The target is the bacterial plasmid maintenance system killer protein.

Target sequence: MIISFGDDAAADLYHGRHTSRRRRFPHDIISRALRKLDMLNSAYELIDLRAPPGNRLEALKGDWAGFHSIRVNEQWCIIFRWEENNAHDVRLIDYH

Starting minibinder: MDEFYAEDVLEMLYVLLSAAKRHGKYSEEKLEKKLRQAEEIKRDPEARKRPRLMRRIERLAKEYEAIVEEAKRRRQ

Structure prediction before any mutation:
Amino acid sequence: MIISFGDDAAADLYHGRHTSRRRRFPHDIISRALRKLDMLNSAYELIDLRAPPGNRLEALKGDWAGFHSIRVNEQWCIIFRWEENNAHDVRLIDYH
Amino acid sequence: MDEFYAEDVLEMLYVLLSAAKRHGKYSEEKLEKKLRQAEEIKRDPEARKRPRLMRRIERLAKEYEAIVEEAKRRRQ
């Protein structure tokens, strides 16, 4: 389950809050981002997120060491820490 | 719906079935919701243009039904 967001705009998006912070996200990714966040909230173990090949689940390195990522599209990812079978510090980022 | 909806339903079915098969954990509510969405996709003319995707969705939906039916038999 998703326990916390590290990204106020992503939290607003997920909880249906219509704030100016959400304008960071292009309109064409919102439906996919919401479906991927629902997927993240529905996973029981991290390995479940690897089952869809399109997620491209990976452990991040460098500035994001300790995070994992799943793809929203070719440009955007959801990143998160996975602890005790829950997602923490969830963020929606442009990962280039 | 949008052009990625069917693929995203397929991907969710992968996740939910992974949990059921690997850990014995599943939510009947979430899986039933996704099965209904899979049935709706079968009726969508744009989705029918992607037969490999439709076959994958149908295969996963049948796999889920088998898991649920087995679980019901064990509770009897």

Every structure and binding effect here is inferred by computation, and none is measured.

The modeled complex suggests that our first mutant, p.Phe4Tyr/p.Ala19Val, binds more loosely than the starting design, which stays the running best. Both changes sit in the binder's first helix. Tyr4 rests against target Arg32, as phenylalanine does. Val19 touches target Tyr44 and Asp48 but lacks alanine's backbone hydrogen bond to Asp48. The binder shifts, and its His23 also stops bonding to Asp48, so lost polar contacts may be the cost.

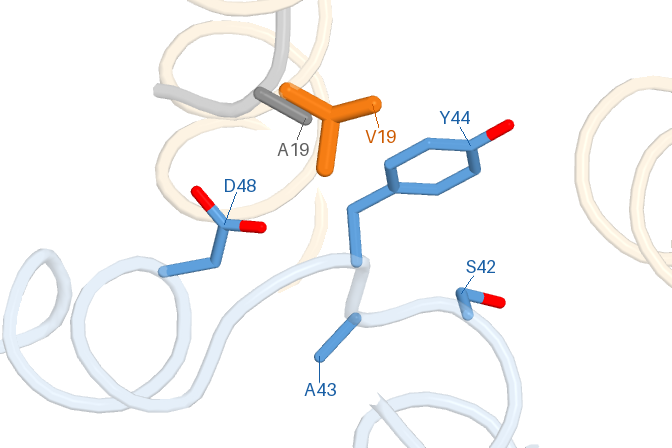
Here is p.Ala19Val near target Tyr44 and Asp48, with the old side chain gray, the new one orange and target residues blue. Each close-up shows one of several predicted models, with close polar atoms joined by dashes; some don't hold up in repeat predictions, and the text doesn't count them.

The p.Val15Ile/p.Lys25Gly mutant is predicted to compromise affinity severely, and it has no reliable placement on the target. In the running best, first-helix Val15 nestles among target Met39, Ala43, Asp48 and Pro52, while loop residue Lys25 leans on target Tyr44. Isoleucine may crowd that patch, or glycine may loosen the loop; we cannot separate the two.

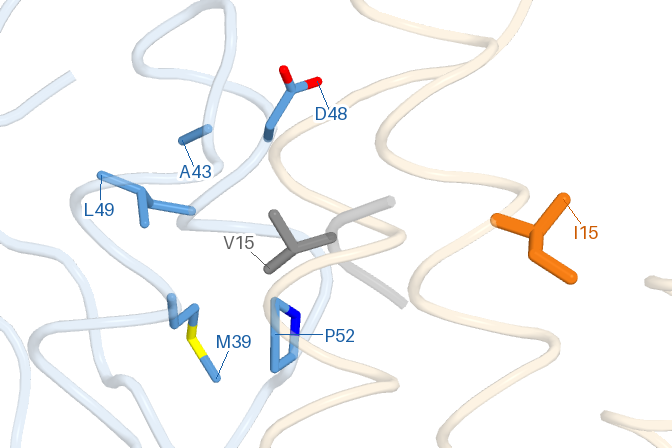
The p.Val15Ile change is overlaid on the earlier pose, among target Met39, Ala43, Asp48 and Pro52.

Probably, p.Pro51Lys leaves the binder holding the target less tightly in the model. Neither side chain makes steady contact with the target from this spot in the fourth helix, yet the binder docks differently. Replacing a rigid proline could alter the fold, but the contacts do not explain the result.

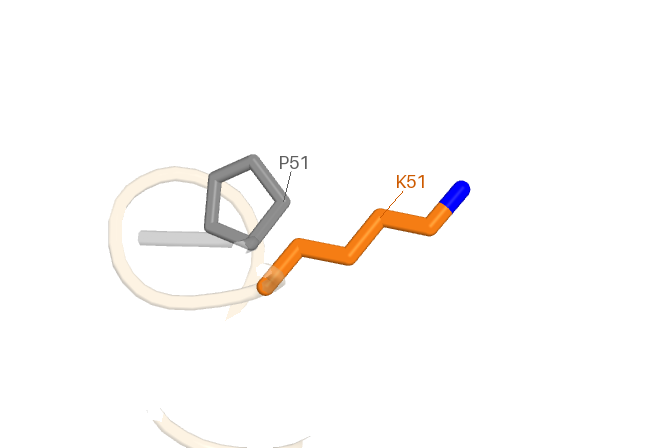
This is p.Pro51Lys, with the old binder superimposed on the new pose and no target residue close enough to draw.

The model suggests that p.Ala19Val on its own greatly loosens binding. Alanine lies against target Tyr44 and makes a backbone hydrogen bond with target Asp48; with valine, no convincing complex emerges. A branched side chain may be hard to seat there in this version of the binder, although the same valine does less harm alongside Tyr4.

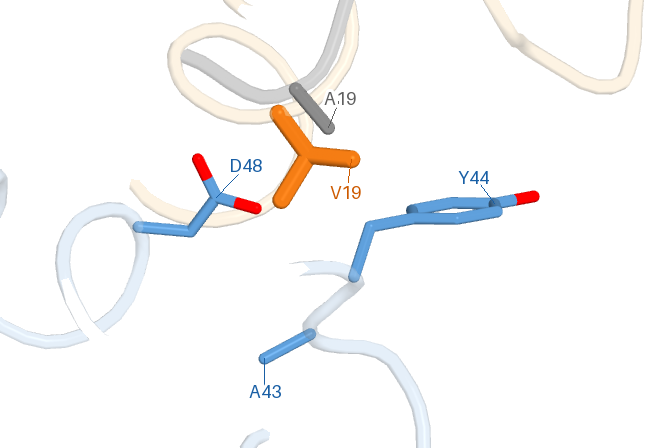
We see p.Ala19Val placed on the earlier pose, beside target Ala43, Tyr44 and Asp48.

The p.Phe4Trp/p.Ala19Tyr mutant is expected to cut affinity sharply. The binder adopts another pose, where Trp4 only grazes target Arg32, and position 19 trades target Tyr44 and Asp48 for a faint touch on Ser42. These larger rings offer more surface but engage less of the target, perhaps because one or both cannot fit the original arrangement.

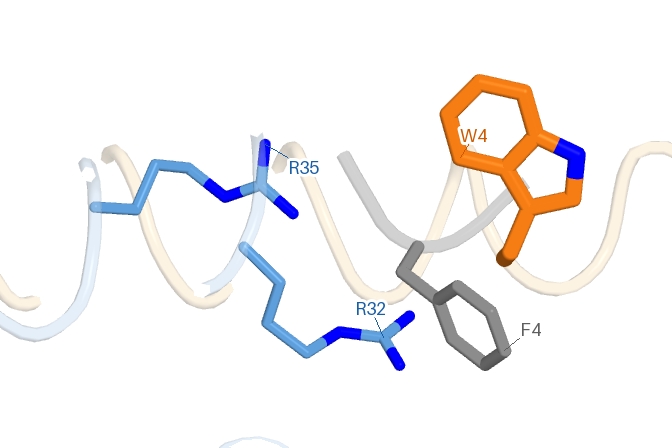
The p.Phe4Trp change appears with target Arg32 and Arg35.

With p.Tyr5His/p.Ala19Ile, the modeled binder probably holds on far less tightly. Tyr5, in the first helix, lies against target Arg35, which histidine hardly reaches. Ile19 touches target Tyr44 and Asp48 without the backbone hydrogen bond. Binder Tyr14 and His23 gain some packing, but Met12 and Val15 lose some, and Asp2 loses its salt bridge to target Arg35. The weakened grip on that arginine may contribute.

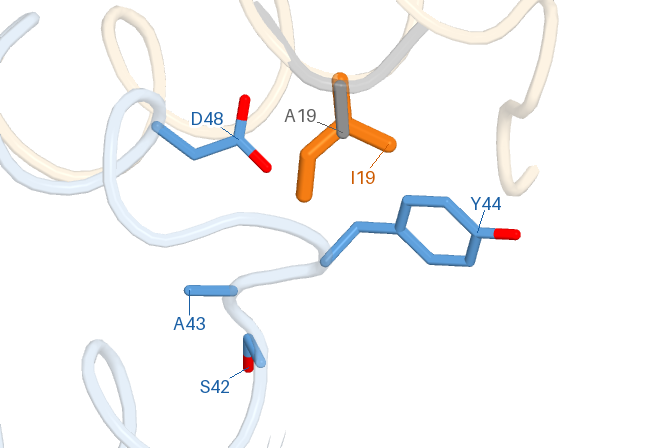
Here p.Ala19Ile is drawn with target Ser42, Ala43, Tyr44 and Asp48.

Modeling suggests that p.Asp2Lys/p.Lys30Pro loosens binding drastically, leaving no trustworthy pose. Asp2, in the binder's opening loop, pairs with target Arg35, so lysine would bring like charges together. Lys30 only brushes target Asn41 and Ser42, but it belongs to the second helix, which proline could disrupt. Either change might be responsible.

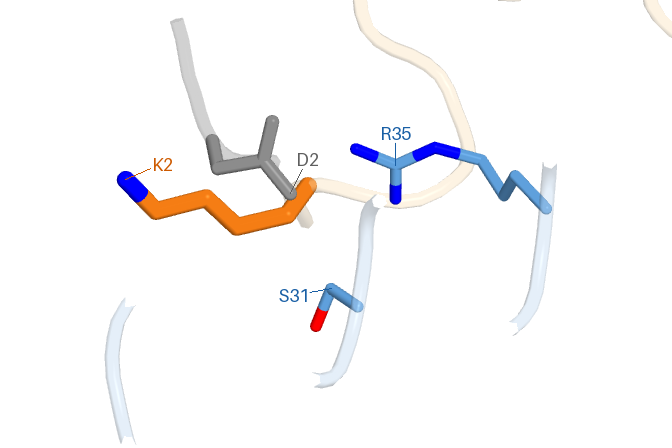
The p.Asp2Lys change is set onto the earlier pose, near target Ser31 and Arg35.

The p.Asp2Asn change is also predicted to compromise affinity heavily, again without a dependable complex. Asparagine is about the size of aspartate and can still hydrogen-bond, but it is neutral and cannot form the salt bridge to target Arg35. We can infer that the negative charge itself matters here.

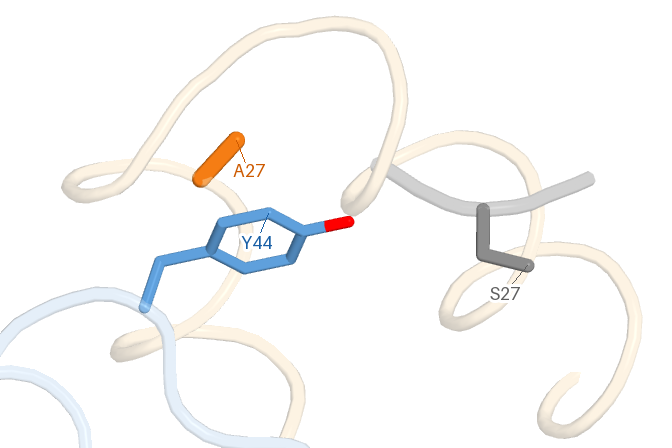
This overlay on the earlier pose shows p.Asp2Asn with target Ser31 and Arg35.

Probably, p.Ser27Ala/p.Lys34Gln leaves predicted binding much weaker, and the binder's placement becomes uncertain. Loop residue Ser27 only skims target Tyr44, and second-helix Lys34 scarcely meets target Asp38. The mutant gives up a hydroxyl and a positive charge, but such faint contacts do not account for so large a loss.

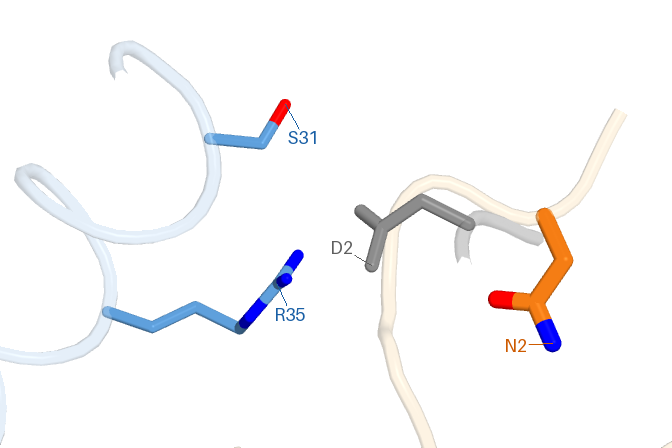
Here p.Ser27Ala is superimposed on the earlier pose, next to target Tyr44.

The modeled complex suggests that p.Asp8Glu loosens binding a great deal. From the first helix, both acids lie against target Arg32 and Arg35 and form salt bridges with them. What disappears is the distant hydrogen bond between binder His23 and target Asp48. The extra methylene may subtly change how the helix sits, though the local contacts offer no explanation.

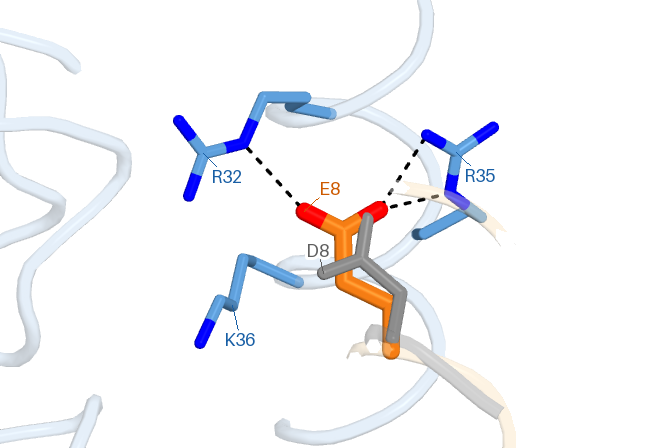
The p.Asp8Glu change is shown among target Arg32, Arg35 and Lys36.

The p.Met12Lys change is computed to reduce affinity steeply, with no credible docking. Met12 reaches from the first helix to target Asp38, Met39 and Ser42. Although lysine could in principle pair with Asp38, burying a charge against Met39 is likely costly, and flexible, nonpolar methionine seems better suited.

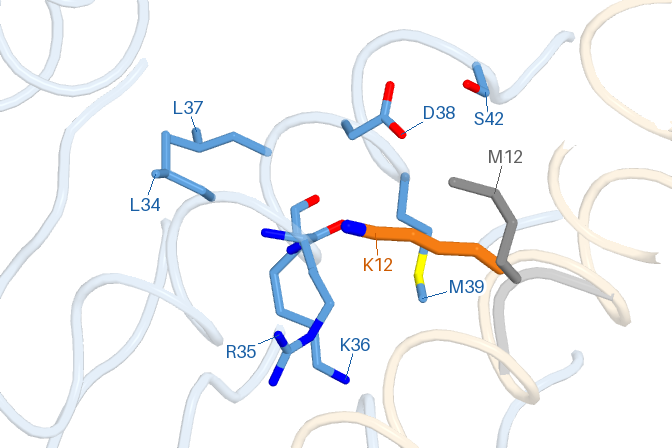
We see p.Met12Lys mapped onto the earlier pose, with target residues including Asp38, Met39 and Ser42.

After p.Glu11Phe, the binder is expected to hold the target far less tightly, and its pose is unreliable. Glu11, also in the first helix, forms a salt bridge with target Lys36 and rests on target Pro52. Phenylalanine both removes the charge and adds a rigid ring, which may be too bulky for this site.

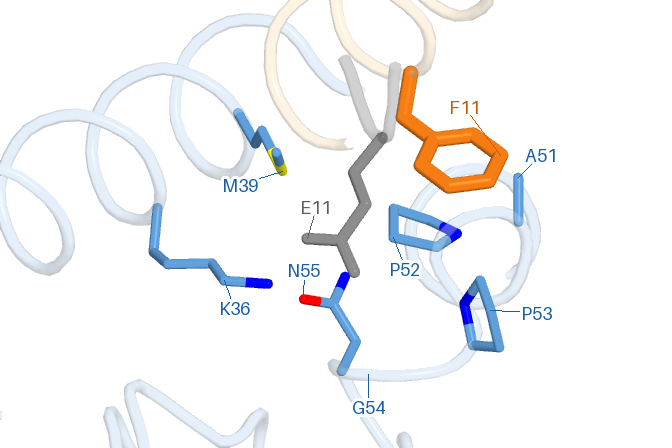
Here is p.Glu11Phe, with target Lys36, Met39, Pro52 and Gly54 among its neighbors.

The model suggests that p.Tyr26Asp greatly weakens binding, so the starting design is still the running best. This loop tyrosine makes only glancing contact with target Tyr44, yet the mutant finds no well-defined pose. The ring may support the binder's own structure, or the new acid may repel target Asp48; the contacts cannot tell us.

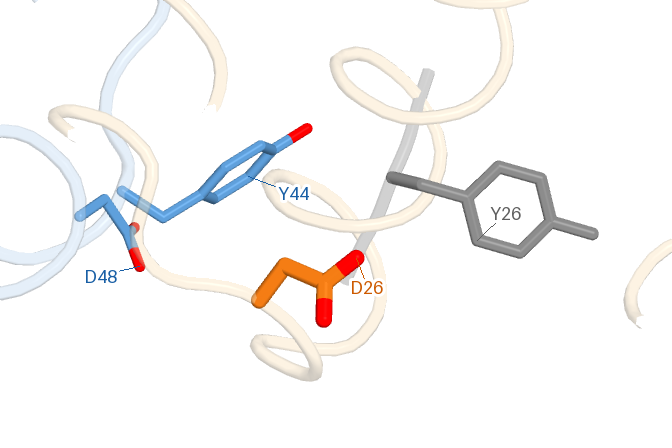
The p.Tyr26Asp change is laid over the earlier pose, near target Tyr44 and Asp48.

The p.Lys34His change is predicted to boost affinity, and this mutant becomes the running best. Lys34 hardly reaches target Asp38, and histidine has no steady target contact, so the benefit looks indirect. Binder Lys30 gains a salt bridge to target Asp38, Glu11 hydrogen-bonds to the backbone of target Gly54, and His23 settles against target Tyr44 as Ala19 leaves it. A shorter, mostly neutral side chain in the second helix may let the interface readjust.

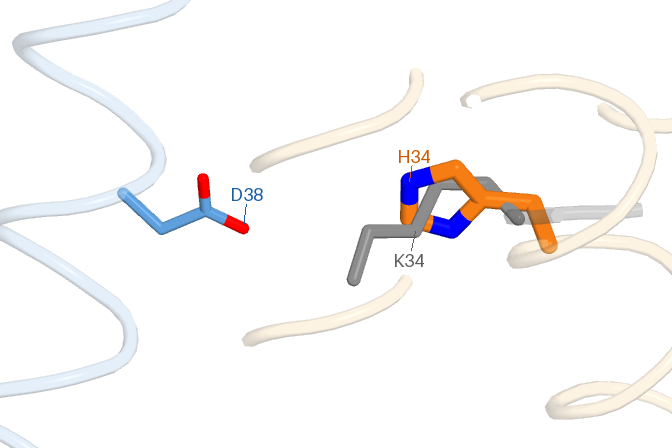
This view shows p.Lys34His and target Asp38.

Probably, adding p.Asp8Glu/p.Ser18Asp to the His34 design leaves its modeled binding much looser. Ser18, in the first helix, touches and hydrogen-bonds to target Asp48; aspartate loses that contact, plausibly through charge repulsion. Glu8 keeps the salt bridge to target Arg32 but leaves Arg35 and meets Pro52. The shifted binder gains some packing while losing the salt bridges of Asp2 and Glu11. Since Glu8 alone harms the starting design, we cannot assign the loss to Asp18.

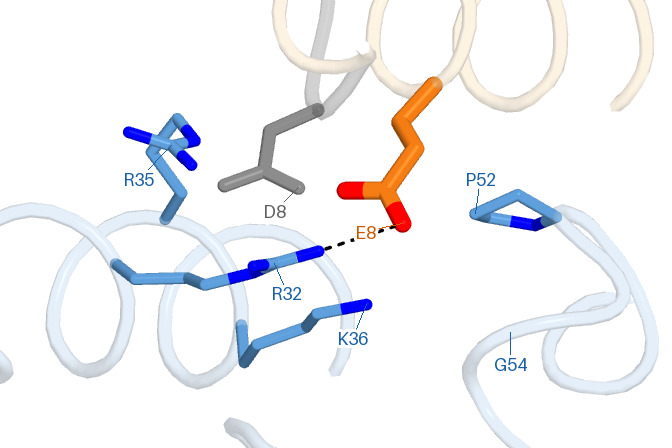
Here p.Asp8Glu appears with target Arg32, Arg35, Lys36, Pro52 and Gly54.

The modeled complex suggests that p.Glu11Gly leaves binding about the same, and the running best keeps its glutamate. Glycine gives up the salt bridge to target Lys36 and the hydrogen bond to Gly54, and merely brushes Met39 and Pro52, while binder Lys30 gains packing against target Ser42. Those polar contacts appear dispensable, which points to bulk as the likelier problem with phenylalanine here.

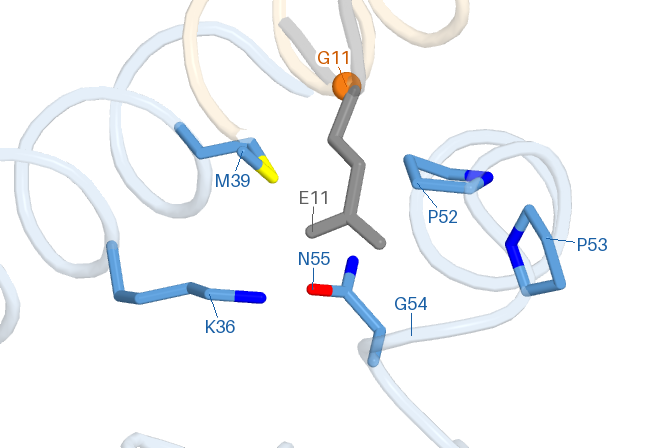
The p.Glu11Gly change is drawn near target Lys36, Met39, Pro52 and Gly54.

The p.Tyr5His/p.Ala19Gly mutant is predicted to compromise affinity badly. His5 loses tyrosine's hold on target Arg35, while Gly19 keeps the backbone hydrogen bond to target Asp48. The pose shifts, and binder Asp2, Glu11 and His23 lose contacts with target Arg35, Gly54 and Tyr44, respectively. Both His5 mutants thus weaken the grip on Arg35, though glycine could also destabilize the helix.

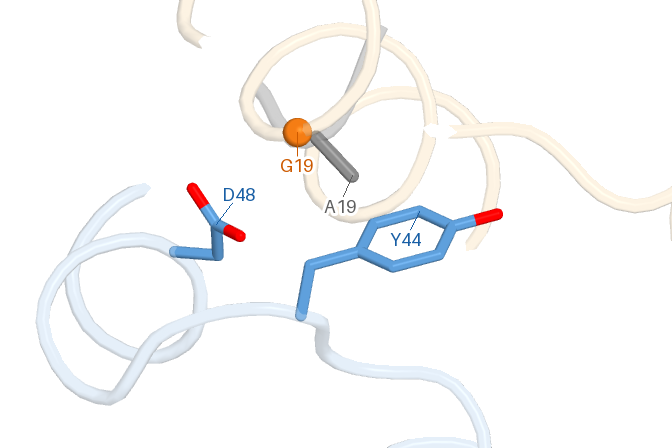
We see p.Ala19Gly beside target Tyr44 and Asp48.

With p.Phe4Val, the binder is expected to hold the target less tightly, so phenylalanine stays. Valine still touches target Arg32, but the binder loses the Asp2 salt bridge and the hydrogen bonds from its Glu11 and His23 to target Gly54 and Asp48. A flat phenyl ring against the arginine may position the helix better than a small, branched side chain does.

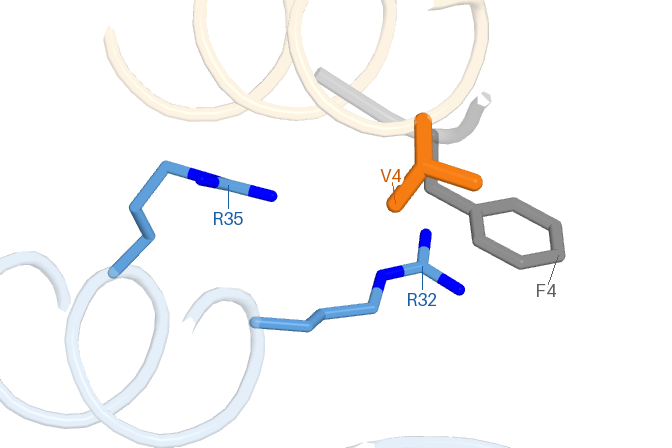
This is p.Phe4Val, alongside target Arg32 and Arg35.

The modeled complex suggests that p.Ala19Val/p.Lys30Glu tightens binding, and both changes join His34 in the running best. Val19 exchanges the backbone hydrogen bond for packing against target Tyr44 and Asp48. Glu30 loses lysine's salt bridge to target Asp38 and hydrogen bond to Ser42. Binder Lys33 also releases target Asp38, and Glu11 its bond to target Gly54, so the contacts do not readily explain the gain. Valine alone is harmful in the starting design, which suggests its effect depends on Glu30, His34 or both; neither new change can take sole credit.

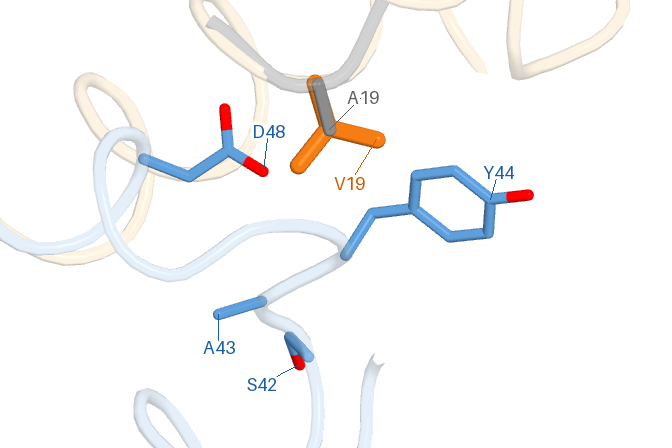
The p.Ala19Val change is shown with target Ser42, Ala43, Tyr44 and Asp48.

The best design overall is therefore p.Ala19Val/p.Lys30Glu/p.Lys34His, with a confidently modeled interface and far better predicted binding than the start.

Final sequence: MDEFYAEDVLEMLYVLLSVAKRHGKYSEEELEKHLRQAEEIKRDPEARKRPRLMRRIERLAKEYEAIVEEAKRRRQ

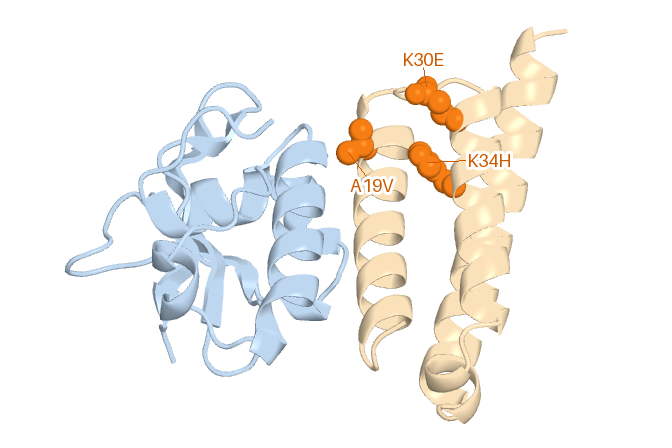
The whole final complex shows the target in pale blue, the binder in pale orange, and side chains that differ from the start as orange spheres.

So what does this target want? The predictions favor a binder whose first helix carries most of the interface. At one end, target Arg32 and Arg35 are best met by short acids at binder positions 2 and 8 and by the rings of Phe4 and Tyr5. In the middle, the binder's nonpolar Met12, Tyr14 and Val15 cover the patch around target Met39, Ala51 and Pro52, while position 11 accepts glutamate or glycine. At the far end, binder Ser18 and His23 hydrogen-bond to target Asp48, with Arg22 against target Ile47 and Lys25 against target Tyr44.

At binder position 19, the predictions favor a compact side chain, with valine preferred only in the company of Glu30 and His34, neither of which steadily touches the target. They argue against removing the charge at 2, lengthening the acid at 8, placing a bulky ring at 11 or a lysine at 12, and casually replacing residues such as Tyr26 and Pro51, which seem to matter despite little or no contact with the target.